The surface this nanobody covers on its target, a NUDIX hydrolase from Rhodobacterales, is a largely hydrophobic stretch of strands, bordered by loops and helices that carry charged and polar side chains. All structures here are computed, and each change in binding is a model's judgment of the interface, not a measurement.

Target: MINQLPLHFGQTVKSAVRTQFAALCYRIKENKVQILMVTTRRSGRWIIPKGWPVNGMEPQNSAAREAWEEAGVIGRPEMRPLGLFSYSKFLSKKKSLSCVAVVYAVKVNSLAETFPEQGQRERKWVSSKKAASMVVEPDLAQILLDYNPLLVD

Starting binder: QVQLQESGGGLVQPGGSLRLSCAASGFSVRYAIVGWFRQAPGKEREFVAASNAARGITNYADSVKGRFTISTDNAKNTVYLQMNSLNSGDTAVYYCAAFIQVPRGGGSFRLEIYWGQGTQVTVSS

Predicted structure:
């Protein structure tokens, strides 16, 4: 876990917000985009895999590593990020952190049956529209709706 | 040599509007995620809006959605935040931020966040 300094009012800090990397894991099945959703361990809320940066690891590979650890994803991350979303990470009943997650697309080749957090979370393939309806973060929902790997650009 | 310069802050009445500008140098705003954050006294800096112009993706914090619009002028290398229907909860220092992948050496790269100096927005009741 990477510890970040708290924000100071009136001071300039190189990394003034706590930043995680998240994986938008997708597959193309019958010409349709499907998104892999996972539950959080504590509250069971639906979201996408995410975690703290791994020192010395490229950002997209850090996102792909979280997808592997949390959901057994074996896939290819894109180098450029899609966007970012905000959320609160609860440390206790009385304390939370304001966090930002930078989202990388991961094209899924396969899902493993044995992986580090197997049995600790649910995982589910859904449409992009369904994925957006399942998350509580409106900014994440918009990223899920807007990303379309079938578009040629 | 990456630099971000915010402008357009000021004092405004409730219900009013402001447009913030973030002039960027040292990188192309088209190929970065550029966004706006804000920080009120005694509070953590919070996300407001972000744009990925190359992918046509924009997103907003729930508290500003429908009232604020982020946009990009690639020719001027500038990102804007149009803020409408302002209320006292919008009072804060607004910061532009760019999320840029930079080389770390040895052929890999890291993600860096570059911040502007901030511009004060005050909504007086």

Residues are numbered sequentially along each chain, without an antibody numbering scheme. Each mutant carries one swap in the binder and is compared with the incumbent, the best design so far.

We begin with I33T in CDR1, where the isoleucine rests on the target's P81, G83 and L84. Predicted binding falls far behind that of the incumbent. The mutant has no reliable pose, so its contacts cannot be read. Threonine is also branched, but it is smaller and brings a hydroxyl to a nonpolar patch, which probably makes it a poor cover.

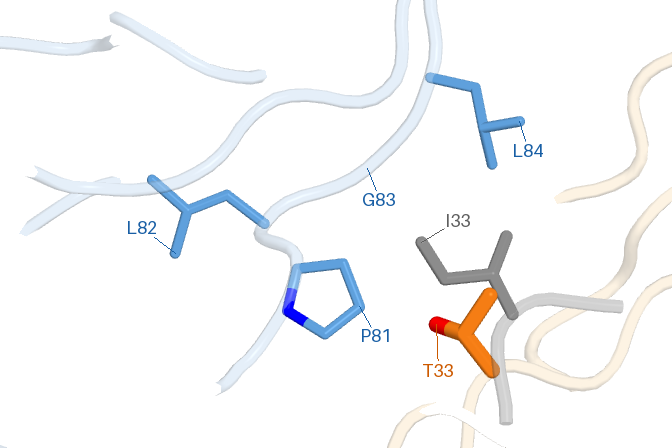
I33T near the target's P81, L82, G83 and L84, with the old side chain gray, the new one orange and target residues blue. These views use one predicted model apiece and draw its polar contacts as dashes; the description keeps to bonds found in a majority of the models.

E112S replaces a CDR3 glutamate that forms a salt bridge with the target's K14. The computed effect on binding is a large reduction. The model cannot place this mutant with confidence, perhaps because a short, neutral serine cannot maintain that ion pair.

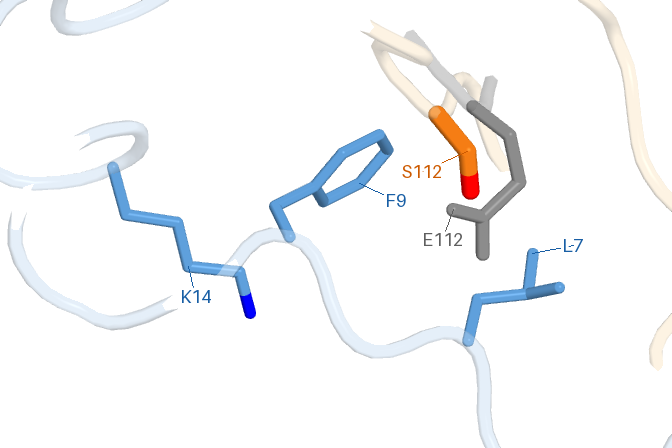
E112S near the target's L7, F9 and K14.

L111F enlarges a CDR3 leucine nestled among the target's F21, P59 and V102. This mutant is predicted to lose much of its affinity, and no trustworthy pose emerges. Phenylalanine is hydrophobic too, so the likely trouble is fitting a broad, rigid ring where leucine sat.

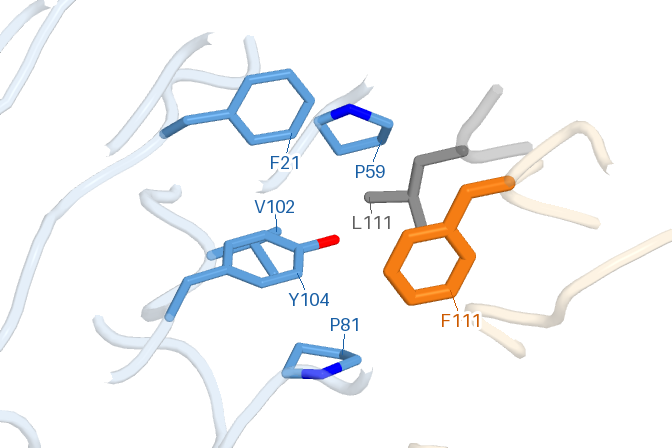
L111F, laid onto the earlier design's pose, near the target's F21, P59, P81, V102 and Y104.

F99N changes a CDR3 phenylalanine that lies against the target's L84 and V102. Placed in the incumbent, it shifts modelled binding sharply for the worse. The pose becomes uncertain, plausibly because a small polar amide leaves these greasy strand residues poorly covered.

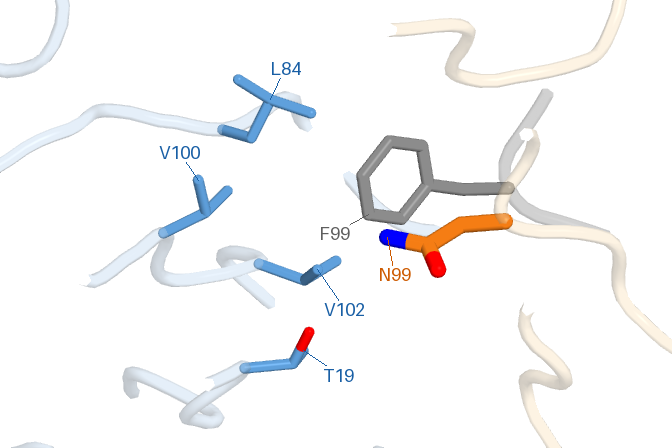
F99N near the target's T19, L84, V100 and V102.

E112D returns to the glutamate paired with the target's K14, keeping the charge on a side chain one carbon shorter. Honestly, the prediction looks like a big step backward, again without a dependable pose. Since serine and aspartate both fare badly, glutamate's reach may matter here, and negative charge alone does not appear to suffice.

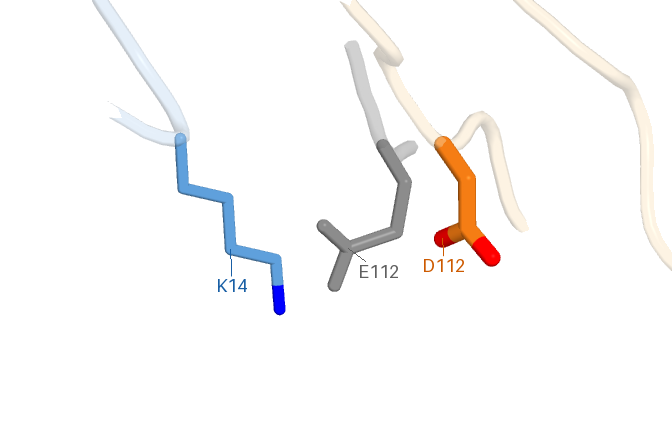
E112D, laid onto the earlier design's pose, near the target's K14.

F109S swaps a CDR3 phenylalanine that leans on the target's M79 and hydrogen bonds through its backbone to E58. Predicted binding surpasses that of the incumbent. The serine hydrogen bonds to E58, and the pose shifts: binder Q101 gains packing on the target's P59 and a hydrogen bond to Q60, while binder E44 loses its hydrogen bond to the backbone of target S98. Removing the ring may let CDR3 settle more comfortably against this polar rim. The mutant becomes the incumbent, and S109 is carried forward.

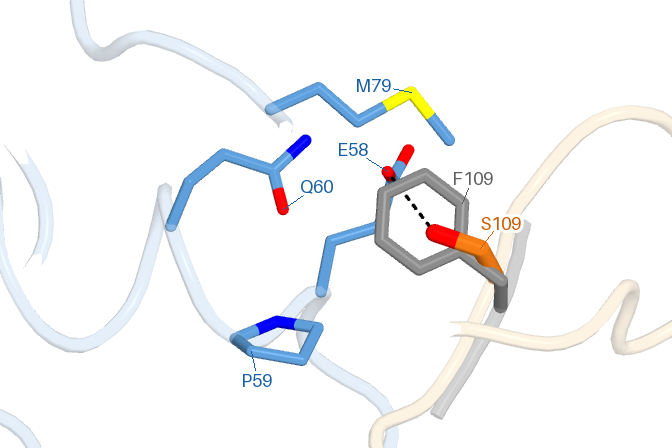
F109S near the target's E58, P59, Q60 and M79.

I57V trims a CDR2 isoleucine that now only grazes the target's L82, I143 and D146. The modelled effect on binding is a steep reduction. Valine still brushes I143 and D146 but no longer reaches L82. The extra carbon may help fill this edge of the interface, though such faint contacts hardly explain so large a drop.

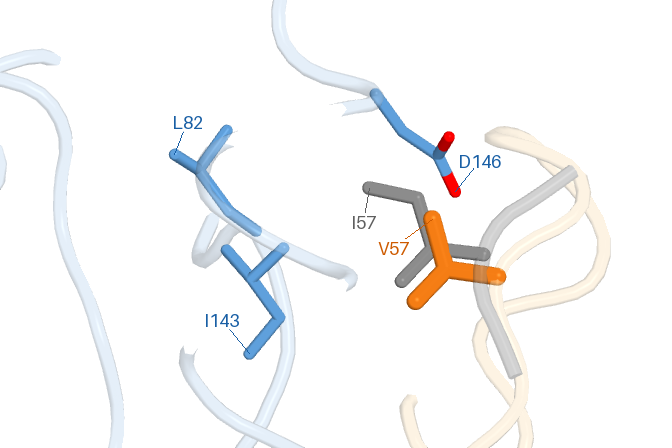
I57V near the target's L82, I143 and D146.

N52M replaces a CDR2 asparagine that hydrogen bonds to the backbone of the target's P81 and L82. The mutant loses affinity in the prediction. Methionine packs against L82, but those hydrogen bonds are gone. Exposed backbone needs polar partners, and added hydrophobic contact apparently does not compensate for their loss.

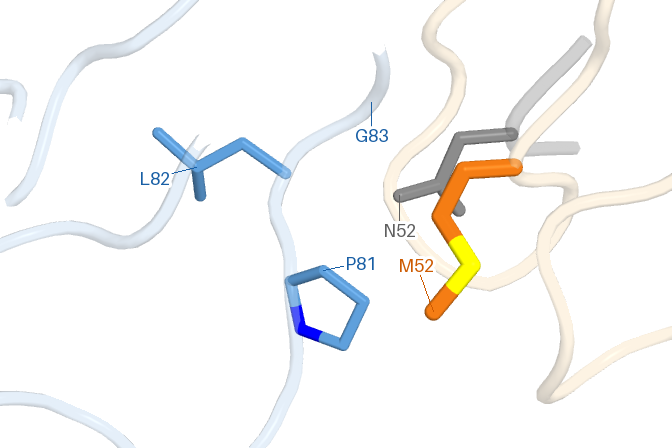
N52M near the target's P81, L82 and G83.

L111S puts a small polar residue in place of the leucine held by the target's F21, P59 and V102. In the incumbent, this swap moves computed binding strongly in the unfavorable direction. No convincing pose is found, and serine would presumably leave the hydrophobic pocket mostly empty.

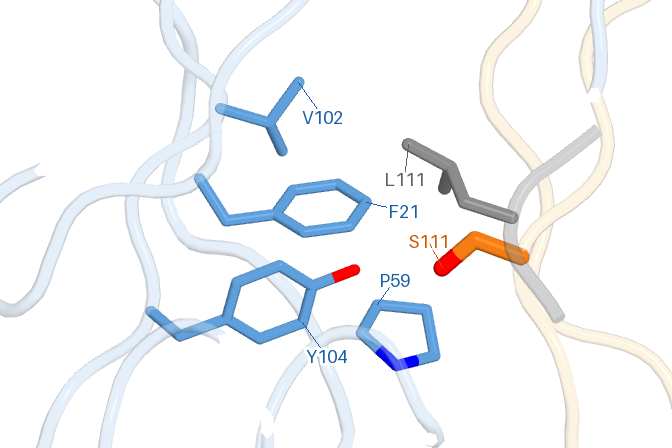
L111S, laid onto the earlier design's pose, near the target's F21, P59, V102 and Y104.

Y31M changes a CDR1 tyrosine whose backbone hydrogen bonds to the target's R80. Honestly, for predicted binding this looks like a wash. Methionine packs on R80 in place of that bond, suggesting that the position tolerates either kind of contact. The incumbent stays, with Y31.

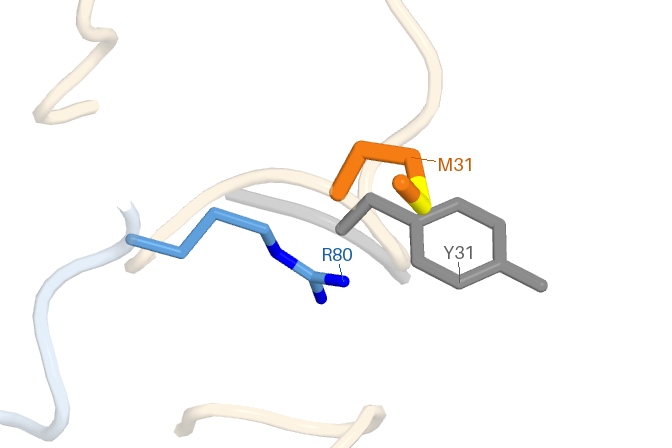
Y31M near the target's R80.

T58Y enlarges a CDR2 threonine that makes only glancing contact with the target's Q142. Modelled binding exceeds that of the incumbent. Tyrosine hardly touches Q142 either, but its binder neighbor N59 now packs against that residue. The benefit may be indirect, since the ring's own contacts do not account for it. This mutant takes over as the incumbent, carrying both S109 and Y58.

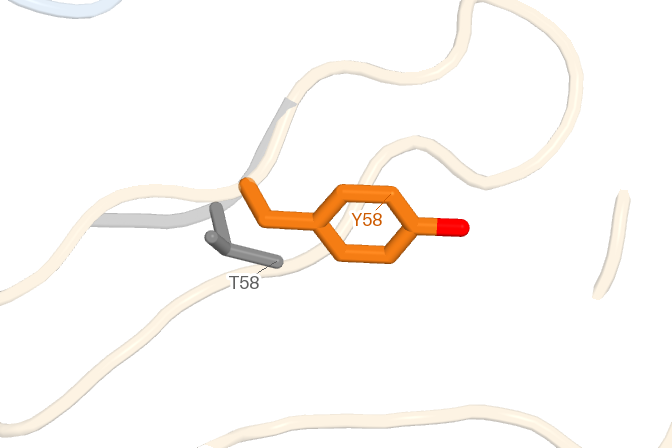
T58Y, with no target residue close enough to be drawn.

Q101F replaces a CDR3 glutamine that packs on the target's P59 and M79 and hydrogen bonds to Q60 and Y104. The predicted effect is a large reduction in binding, and the model finds no settled pose. A phenyl ring cannot make the amide's hydrogen bonds, and it may also crowd the site.

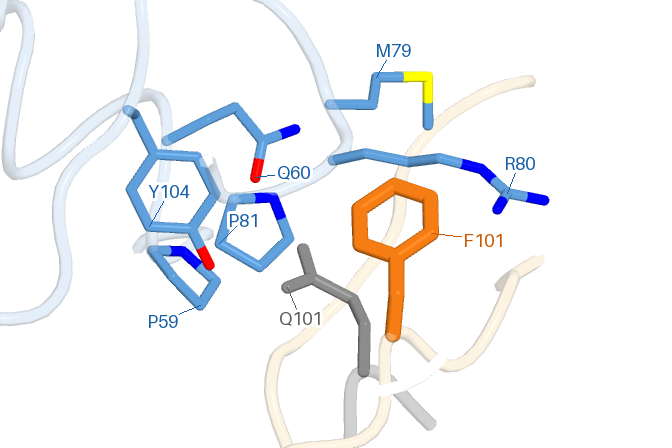
Q101F near the target's P59, Q60, M79, R80, P81 and Y104.

I57V is now tested beside Y58, in an incumbent whose isoleucine packs on the target's I143. The mutant is expected to lose a great deal of affinity. Valine merely skims L82 and I143, the pose shifts, and binder N59 loses its packing on the target's Q142. Similar outcomes in both backgrounds suggest that isoleucine's extra length helps seat CDR2.

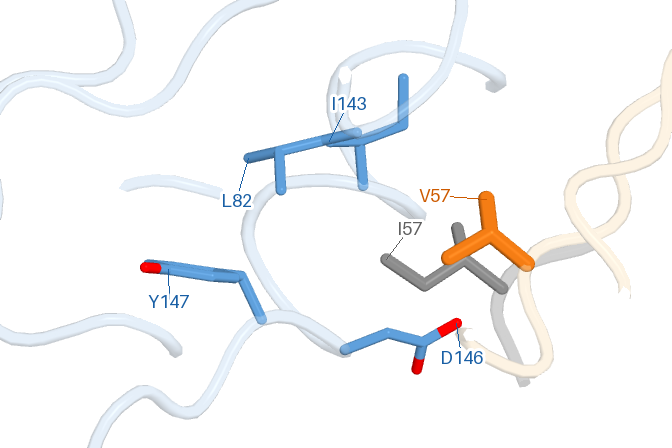
I57V near the target's L82, I143, D146 and Y147.

L111V shortens the leucine that contacts the target's F21, P59 and V102, while keeping it hydrophobic. Introduced into the incumbent, it shifts predicted binding far downward. Valine still meets F21 and P59 but loses V102. Together with phenylalanine and serine, this points to a pocket that selects for size and shape as well as greasiness.

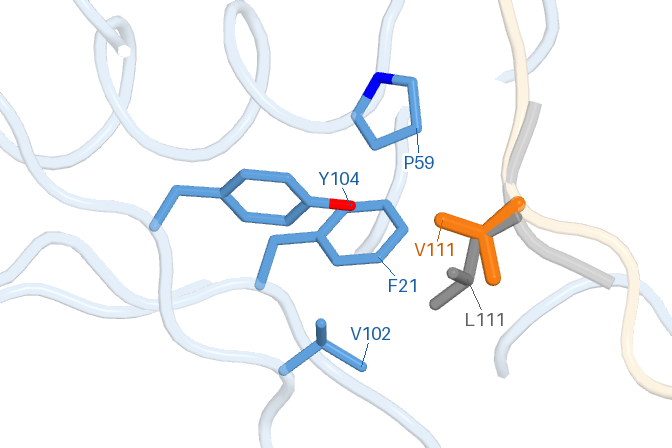
L111V near the target's F21, P59, V102 and Y104.

R55S removes a CDR2 arginine that forms a salt bridge with the target's E78 and lies along L82. Honestly, the computed binding looks like a step backward. Serine has no salt bridge and only brushes L82. Arginine probably serves through both its charged tip and its long aliphatic stem, and this swap cannot separate the two.

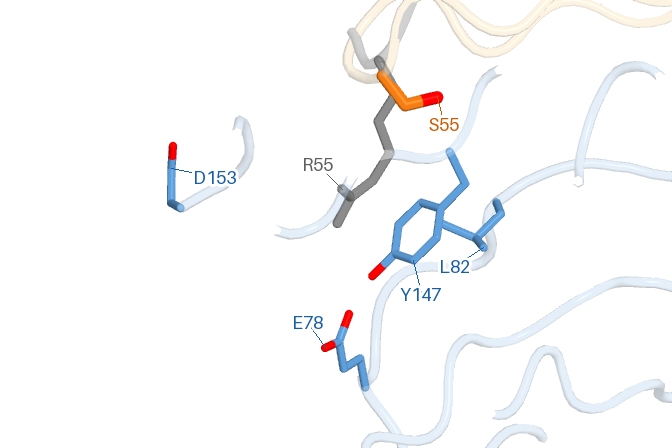
R55S near the target's E78, L82, Y147 and D153.

The best design overall carries F109S and T58Y. Its modelled interface is confident, and its predicted binding is far better than that of the starting binder.

Final binder: QVQLQESGGGLVQPGGSLRLSCAASGFSVRYAIVGWFRQAPGKEREFVAASNAARGIYNYADSVKGRFTISTDNAKNTVYLQMNSLNSGDTAVYYCAAFIQVPRGGGSSRLEIYWGQGTQVTVSS

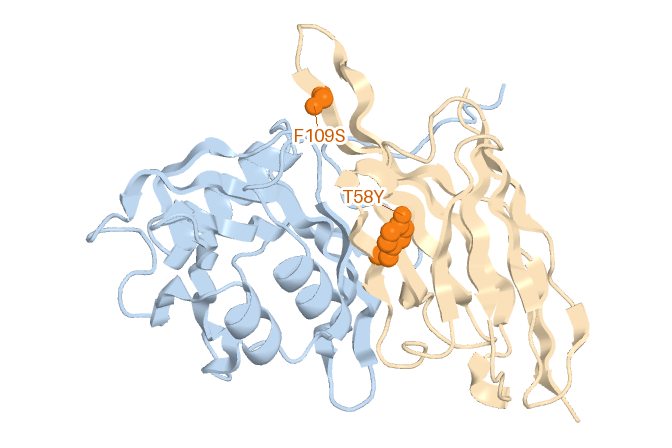
The whole final complex, with the target pale blue, the binder pale orange and the side chains changed by F109S and T58Y as orange spheres.

The predictions favor close-fitting nonpolar cover over the center of this site: binder I33 on the target's P81, G83 and L84, F99 on L84, V100 and V102, and L111 among F21, P59 and V102. At the edge, they prefer isoleucine to valine at binder position 57, against the target's I143. Framework residues F37, F47 and W115 extend the hydrophobic cover, though no swap tests them.

Around that center, the predictions favor well-placed polar groups: binder N52 for the target backbone at P81 and L82, Q101 for Q60 and Y104, and R55 for E78. They also favor glutamate at binder position 112, although its salt bridge to the target's K14 is not evident in the final model. Serine at 109 and tyrosine at 58 are preferred despite little direct contact in that model, possibly because they help their neighbors settle, while position 31 accepts tyrosine or methionine. The swaps to avoid, by these predictions, put polar groups on the hydrophobic center, resize the leucine at 111, shorten the charged side chains at 55 or 112, or trade the amides at 52 and 101 for nonpolar bulk.